# Fitting a nanobody to a YlxR domain

The helical site on this bacterial YlxR domain-containing protein poses a mixed chemical problem. Isoleucine and methionine side chains lie among glutamines and charged residues, so a binder has to cover a greasy patch while accommodating polar groups that would otherwise face water.

Target: MGAKKGPRPKHVPQRTCVGCREVLAKRGLIRIVRTDGGVQLDKTGKLAGRGAYLHDKRSCWEKAIQRGSLARNLKIELTETDQANLIKWMDELPAEDGSTGA

Starting nanobody: QVQLVETGGGLVQPGGSLRLSCTASGFLIRAFIMNWVRQAPGKGLEWLSRINGLSGSIKYADSVKGRFTISRDNAKNTLYLQMNSLQPDDTAVYFCARGHDEDNTDPDEFDSWGQGTQVTVSS

Co-folded model of the target and the binder:
Amino acid sequence: MGAKKGPRPKHVPQRTCVGCREVLAKRGLIRIVRTDGGVQLDKTGKLAGRGAYLHDKRSCWEKAIQRGSLARNLKIELTETDQANLIKWMDELPAEDGSTGA
Amino acid sequence: QVQLVETGGGLVQPGGSLRLSCTASGFLIRAFIMNWVRQAPGKGLEWLSRINGLSGSIKYADSVKGRFTISRDNAKNTLYLQMNSLQPDDTAVYFCARGHDEDNTDPDEFDSWGQGTQVTVSS
């Protein structure tokens, strides 16, 4: 049983973003869940089902959708409805620094 | 079922123009990288152009840059190739194909293809 002296970080879950594949990215992760009705956003982290994680950055979503890593991690094929929903959610993300200045 | 159908090919004189169309079903073209590829008689596949459906980023092969323009209509789920200043060595079967990585122009990596449309440039 270790002492609580000094600046020891609290336990923080780490997840891999399926878009950029970085293991250390913790903040801004969005969970996408496979359900019987298609893919859903899981804002609370409490939805039951197979999930995958994405940064809240458009570039991560583009890679995950186009390269198929989201579908592979969820073990599904994305329907047209799933694709439309994912694009809608991606379009609602905040603009990325420097990527939208042009 | 994923399907791509090209139309708009035909016979044209040197210096002429054609517009090819590619209509997709079973998926949204906006969700993917869409490519144009051609195959001249007796030759291998030559990648020509792609558009990233999500970002709108466009790239051309040097052989067609300035003469060909890729575009799309997301509402019609249709990809286009406007071909201007056509020359006899543009004679080929033209395909649209679905890709997954905007930096990968290798046709072996495209997972859905149309049947192709013949373009013949001849005087």
């Amino acid at each position: 049983m270790g002492a609580k002296k000094g600046p020891r970080p609290k336990h923080v879950p780490q997840r891999t973003c399926v878009g950029c594949r970085e293991v250390l990215a913790k903040r801004g992760l969005i969970r996408i869940v496979r359900t019987d009705g298609g893919v859903q956003l899981d804002k609370t982290g409490k939805l039951a089902g197979r999930g995958a994680y994405l940064h809240d950055k458009r570039s991560c979503w583009e890679k995950a959708i186009q390269r198929g890593s989201l579908a592979r991690n969820l073990k599904i094929e994305l329907t047209e409805t799933d694709q439309a929903n994912l694009i809608k959610w991606m379009d609602e993300l905040p603009a990325e620094d420097g990527s939208t200045g042009a | 079922q994923v399907q791509l159908v090209e139309t708009g090919g035909g016979l044209v004189q040197p210096g002429g123009s054609l517009r090819l169309s590619c209509t997709a079903s079973g998926f949204l073209i906006r969700a993917f990288i869409m490519n144009w590829v051609r195959q001249a008689p007796g030759k291998g596949l030559e990648w020509l152009s792609r558009i990233n459906g999500l970002s709108g980023s466009i790239k051309y092969a040097d052989s067609v840059k300035g003469r060909f323009t890729i575009s799309r209509d997301n509402a019609k789920n249709t990809l286009y190739l406007q071909m201007n200043s056509l020359q006899p060595d543009d004679t080929a079967v033209y395909f649209c194909a679905r890709g997954h990585d905007e930096d990968n122009t290798d046709p072996d990596e495209f997972d859905s293809w149309g049947q192709g449309t013949q373009v013949t440039v001849s005087s």

Numbering is sequential along each chain and follows no antibody scheme. All structures and binding changes here are computed, not measured.

At the start, the nanobody's CDR1 loop lies along target Glu80, Gln83, Ala84 and Ile87. CDR2 sets Leu54 against target Ile65, Ile87 and Met90, CDR3 reaches target Arg67, and all three loops meet target Gln66. Each mutant is compared with the parent sequence, the best design up to that point.

1. G53W+L54N is predicted to bind far more weakly. In the parent sequence, Gly53 only grazes target Gln66, while Leu54 covers the hydrophobic patch. The mutant has no reliable modelled position. Polar asparagine probably suits that patch poorly, and tryptophan may crowd the loop.

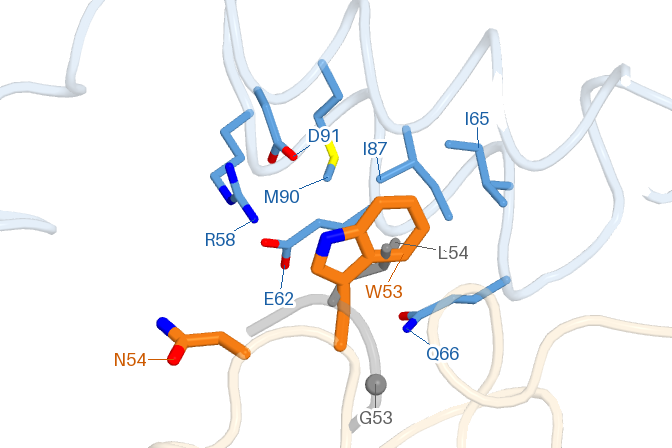
G53W+L54N overlaid on the parent pose, with old side chains in gray, new ones in orange and target residues, including Ile65, Ile87 and Met90, in blue. Here and below, any dashes link polar atoms that lie close in one sampled model; the text goes by what most predictions agree on, which may be fewer bonds.

2. F27Y+S55T is predicted to bind more tightly and becomes the parent sequence. Binder residue 27 keeps its backbone hydrogen bond to target Glu80, and residue 55 still just brushes target Glu62. The benefit may be indirect: binder Phe32 gains contact with target Gln66, and binder Arg30 no longer sits near the like charge of target Arg58.

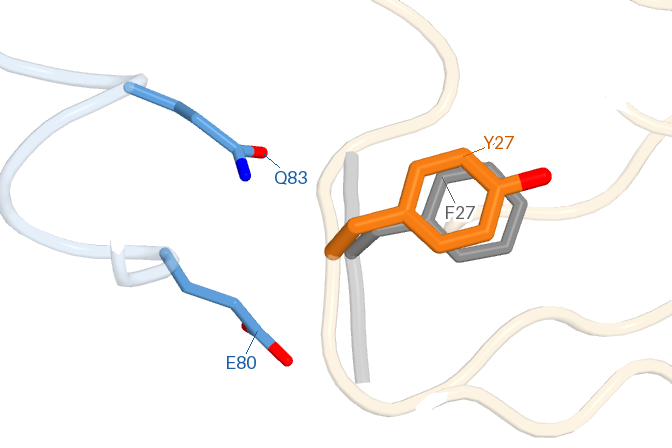
F27Y beside target Glu80 and Gln83.

3. For Y27F+N104T, the predicted effect is negative. The backbone bond to target Glu80 survives, and binder residue 104 has no lasting target contact in either form, but Phe32 leaves target Gln66. That contact arrives and departs with Tyr27, suggesting that the tyrosine hydroxyl helps position CDR1.

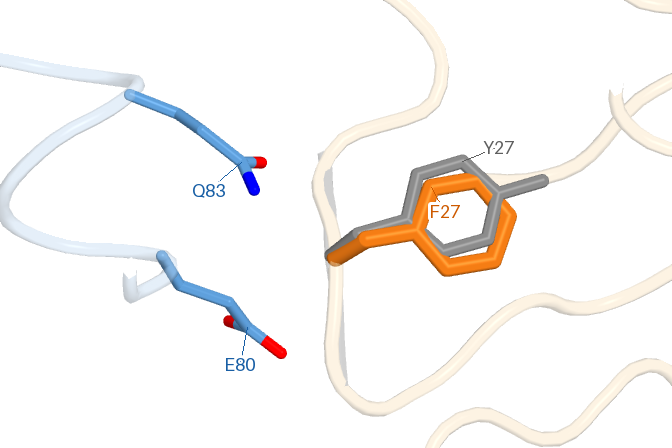
Y27F with target Glu80 and Gln83.

4. L28Q+F32N is predicted to weaken binding greatly. Binder Leu28 normally rests against target Glu80, Gln83 and Ala84, and Phe32 against target Gln66. Swapping both for polar amides plausibly removes useful nonpolar surface, though the mutant cannot be placed with confidence.

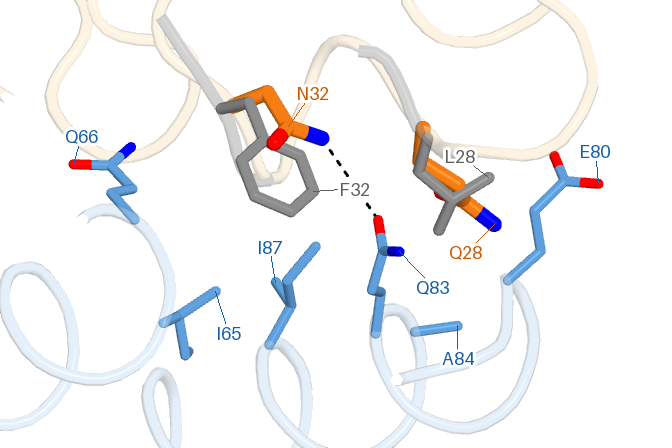
L28Q+F32N near target Gln66, Glu80, Gln83 and Ala84.

5. Y27F+I33Y has a strongly negative predicted effect. Tyr33 lies against target Gln66 as isoleucine does, but residue 27 loses its backbone bond to target Glu80. Binder Phe32 and His100 stop packing against that glutamine, and Asp101 loses its salt bridge to target Arg67. The bulkier ring at 33 may displace its neighbours.

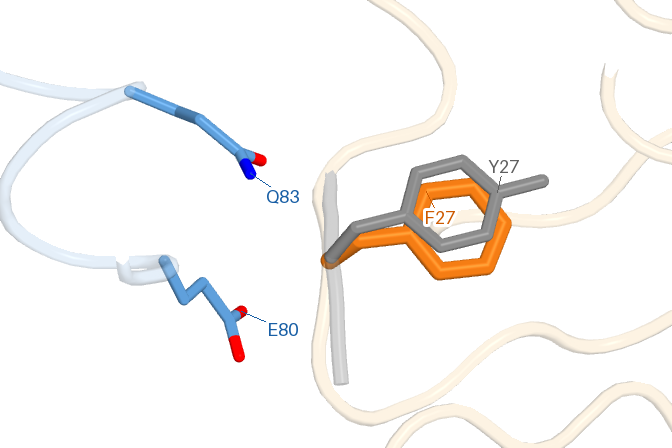
The Y27F substitution next to target Glu80 and Gln83.

6. L28N+R30L is predicted to bind much more weakly. In the parent sequence, Leu28 sits on the target helix, while Arg30 leans on target Ile87 and pairs with target Asp91. No dependable complex emerges for the mutant. Leucine cannot form that salt bridge, and asparagine is probably a poor replacement for Leu28's nonpolar surface.

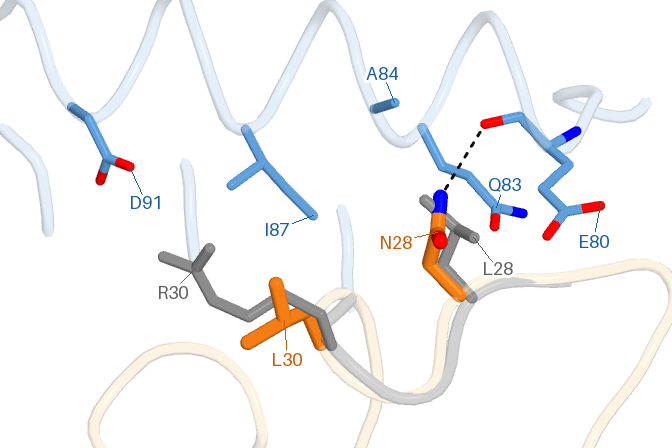
L28N+R30L near target Gln83, Ala84, Ile87 and Asp91.

7. With R30K+N52L, predicted binding is far weaker. Lysine retains the charge that pairs with target Asp91, though with different geometry, while leucine cannot make Asn52's hydrogen bond to target Gln66. The modelled pose is too uncertain to show which change matters.

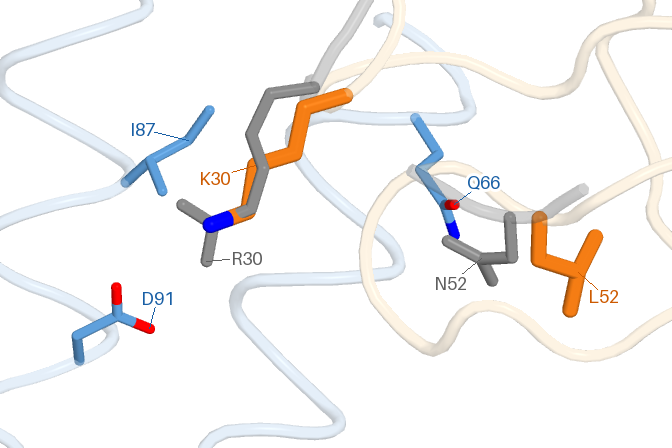
R30K+N52L with target Gln66, Ile87 and Asp91.

8. Y27K+I33T is predicted to weaken binding sharply. Lys27 forms a salt bridge with target Glu77 and touches target Gln83, while Thr33 replaces packing against target Gln66 with a hydrogen bond. However, binder residues 26 and 27 lose their backbone bonds to target Glu80, and Phe32 and His100 lose their packing against target Gln66. The new polar contacts apparently cannot repay the disturbed fit.

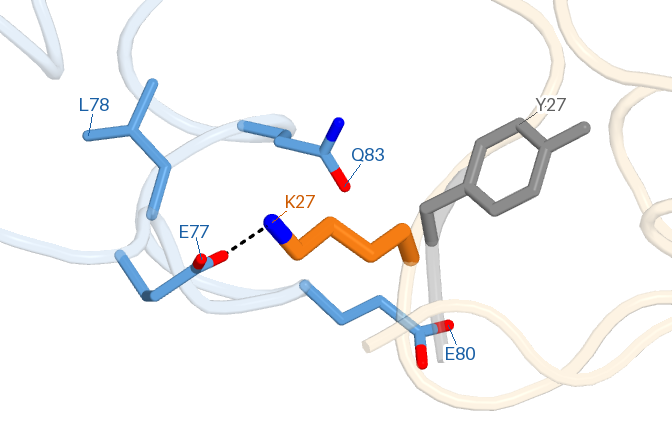
Y27K among target Glu77, Leu78, Glu80 and Gln83.

9. The predicted effect of N52Q+L54T is strongly negative. Gln52 preserves the hydrogen bond to target Gln66. Thr54 bonds to target Glu62 and still reaches target Met90, but gives up leucine's contacts with target Ile65, Gln66 and Ile87. Lost hydrophobic coverage is a likely cost, although the longer side chain at 52 may contribute.

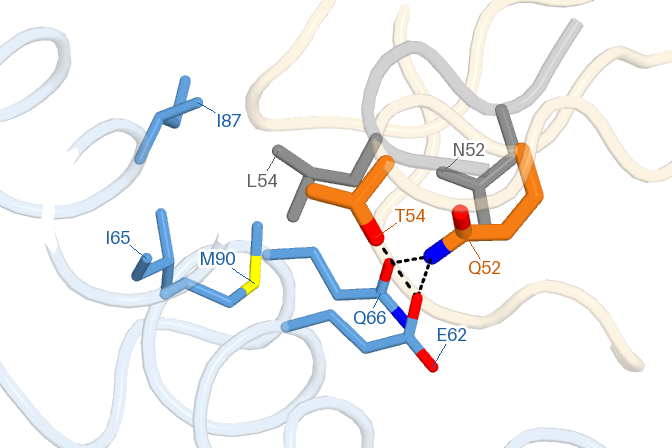
N52Q+L54T with target Glu62, Ile65, Gln66, Ile87 and Met90.

10. A31E+N52D is predicted to bind far more weakly. The parent's small Ala31 fits against target Gln83, and both its backbone and Asn52 hydrogen-bond to target Gln66. The mutant finds no convincing pose. Glutamate may be too large here, and aspartate lacks asparagine's side-chain hydrogen bond donor.

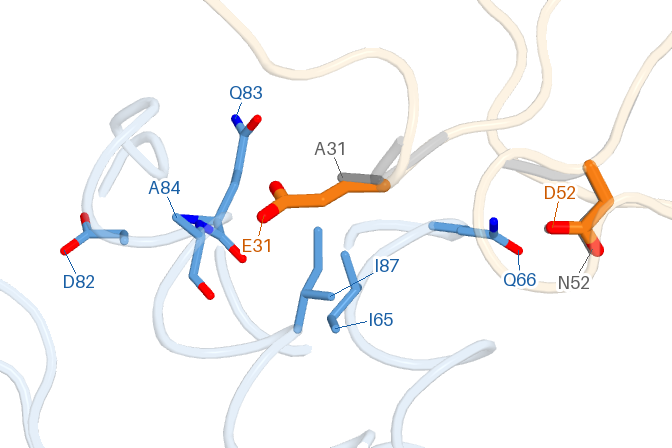
A31E+N52D overlaid on the parent pose near target Gln66, Asp82 and Gln83.

11. L28V+D101G is predicted to weaken binding greatly. Valine shortens the side chain lying on target Glu80, Gln83 and Ala84, and glycine removes the salt bridge to target Arg67. The resulting arrangement is uncertain, but hydrophobicity without leucine's reach may be insufficient at binder position 28.

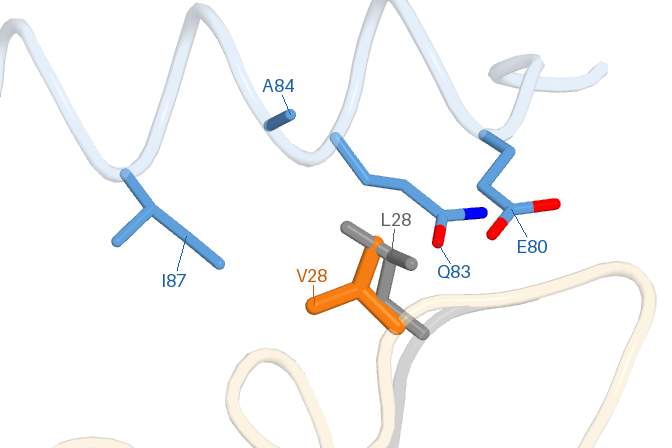
L28V beside target Glu80, Gln83, Ala84 and Ile87.

12. For E102D+E109G, the predicted effect is positive, and both substitutions join the parent sequence. Neither CDR3 position touches the target consistently, before or after, so contacts do not explain the gain. Altered loop shape or reduced negative charge could contribute.

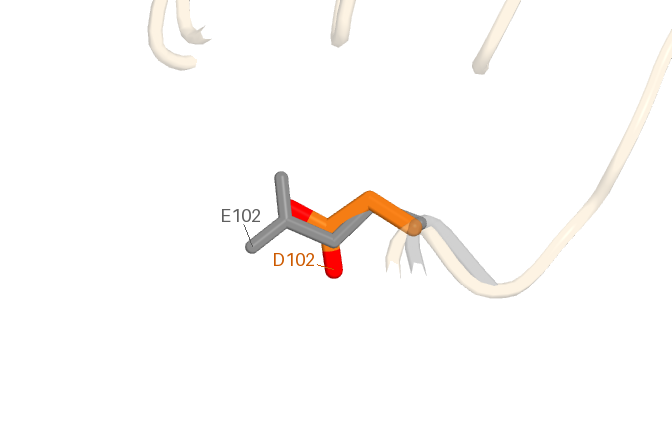
E102D, with no target residue close enough to draw.

13. D101R+D108G is predicted to strengthen binding and is carried forward. Binder residue 101 trades its salt bridge with target Arg67 for packing against it, despite the like charges, while residue 108 remains without a stable contact. Arginines can stack their flat guanidinium groups, and removing two more acids may suit a site bearing several of its own. Neither substitution can be credited alone.

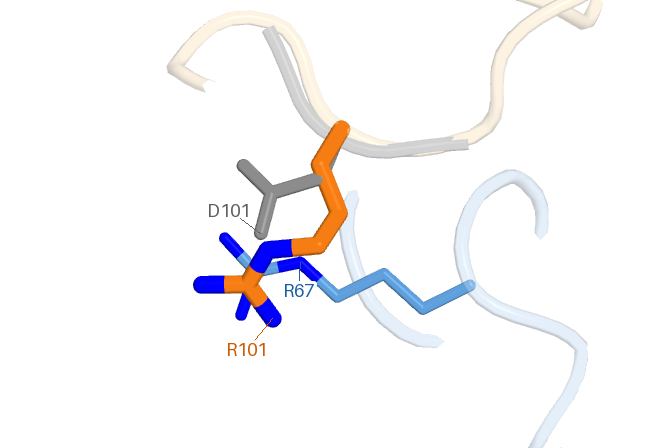
D101R beside target Arg67.

14. T55H+H100L leaves predicted binding about unchanged, so the parent sequence stays. Binder residue 55 goes from resting on target Glu62 to skimming it, and Leu100 loses histidine's hydrogen bond to the target Gln66 backbone. Ala31 and Leu54 also lose some packing, but Phe32 picks up target Ile65 and Gln83, which may compensate.

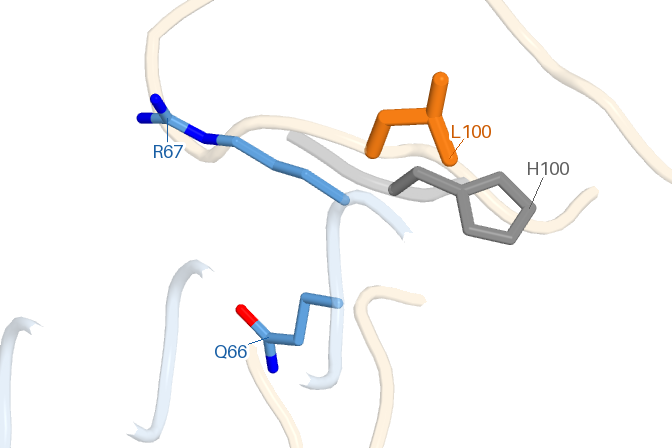
H100L near target Gln66 and Arg67.

15. N52S+H100Q is predicted to bind much more weakly. Both positions lose their hydrogen bonds to target Gln66, as does the backbone of binder Ala31, and Gln100 lies against target Arg67 instead. Since the previous mutant tolerates losing His100, the short reach of Ser52 is the likelier cause.

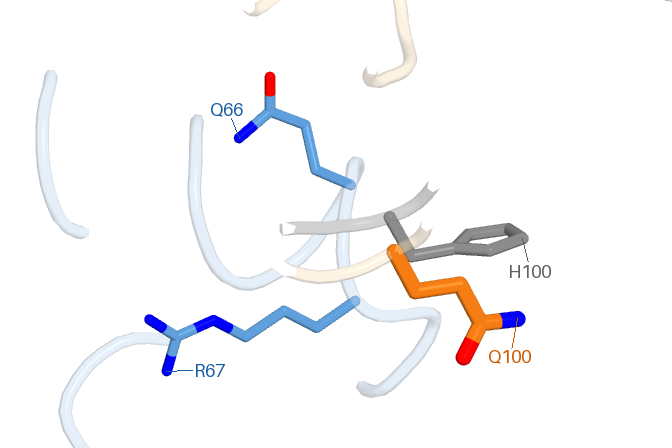
H100Q with target Gln66 and Arg67.

16. I33Q+N52H has a large negative predicted effect. In the parent sequence, Ile33 presses against target Gln66 while Asn52 hydrogen-bonds to it. The mutant yields no trustworthy pose, perhaps because a polar amide and a bulkier ring together spoil this fit.

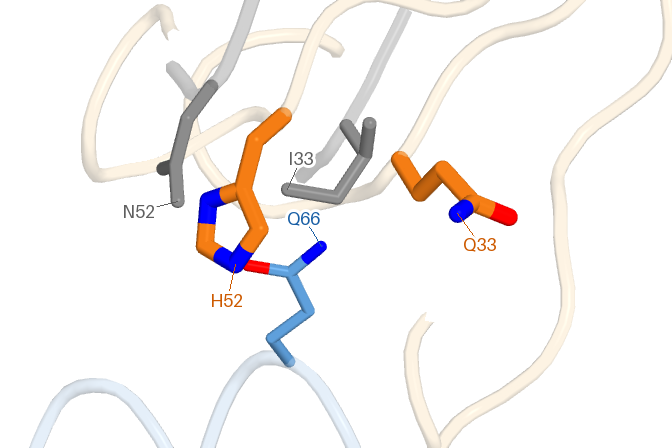
I33Q+N52H around target Gln66.

The best design is mutant 13, which carries F27Y+S55T+D101R+E102D+D108G+E109G and is predicted to bind far more tightly than the starting nanobody.

Final sequence: QVQLVETGGGLVQPGGSLRLSCTASGYLIRAFIMNWVRQAPGKGLEWLSRINGLTGSIKYADSVKGRFTISRDNAKNTLYLQMNSLQPDDTAVYFCARGHRDDNTDPGGFDSWGQGTQVTVSS

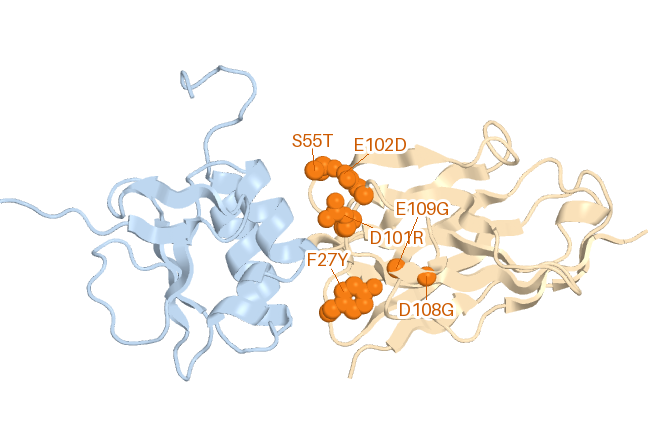
The final complex, with the target in pale blue, the binder in pale orange and side chains that differ from the start as orange spheres.

Against this target, the predictions favor two leucine anchors: binder Leu54 on the patch of target Ile65, Ile87 and Met90, and binder Leu28 against target Glu80, Gln83 and Ala84. They also favor surrounding target Gln66 with a small Ala31, nonpolar Phe32 and Ile33, and the amide of Asn52. Arg30 supplies a salt bridge to target Asp91, while the backbones of Gly26 and Tyr27 hold target Glu80. CDR3 has more freedom, and a less acidic version with Arg101 fares best.

Substitutions come in pairs throughout, so these individual preferences remain inferences. With that caution, the predictions argue against shortening either leucine or making it polar, replacing Asn52, or adding polar contacts at the expense of CDR1's backbone hydrogen bonds.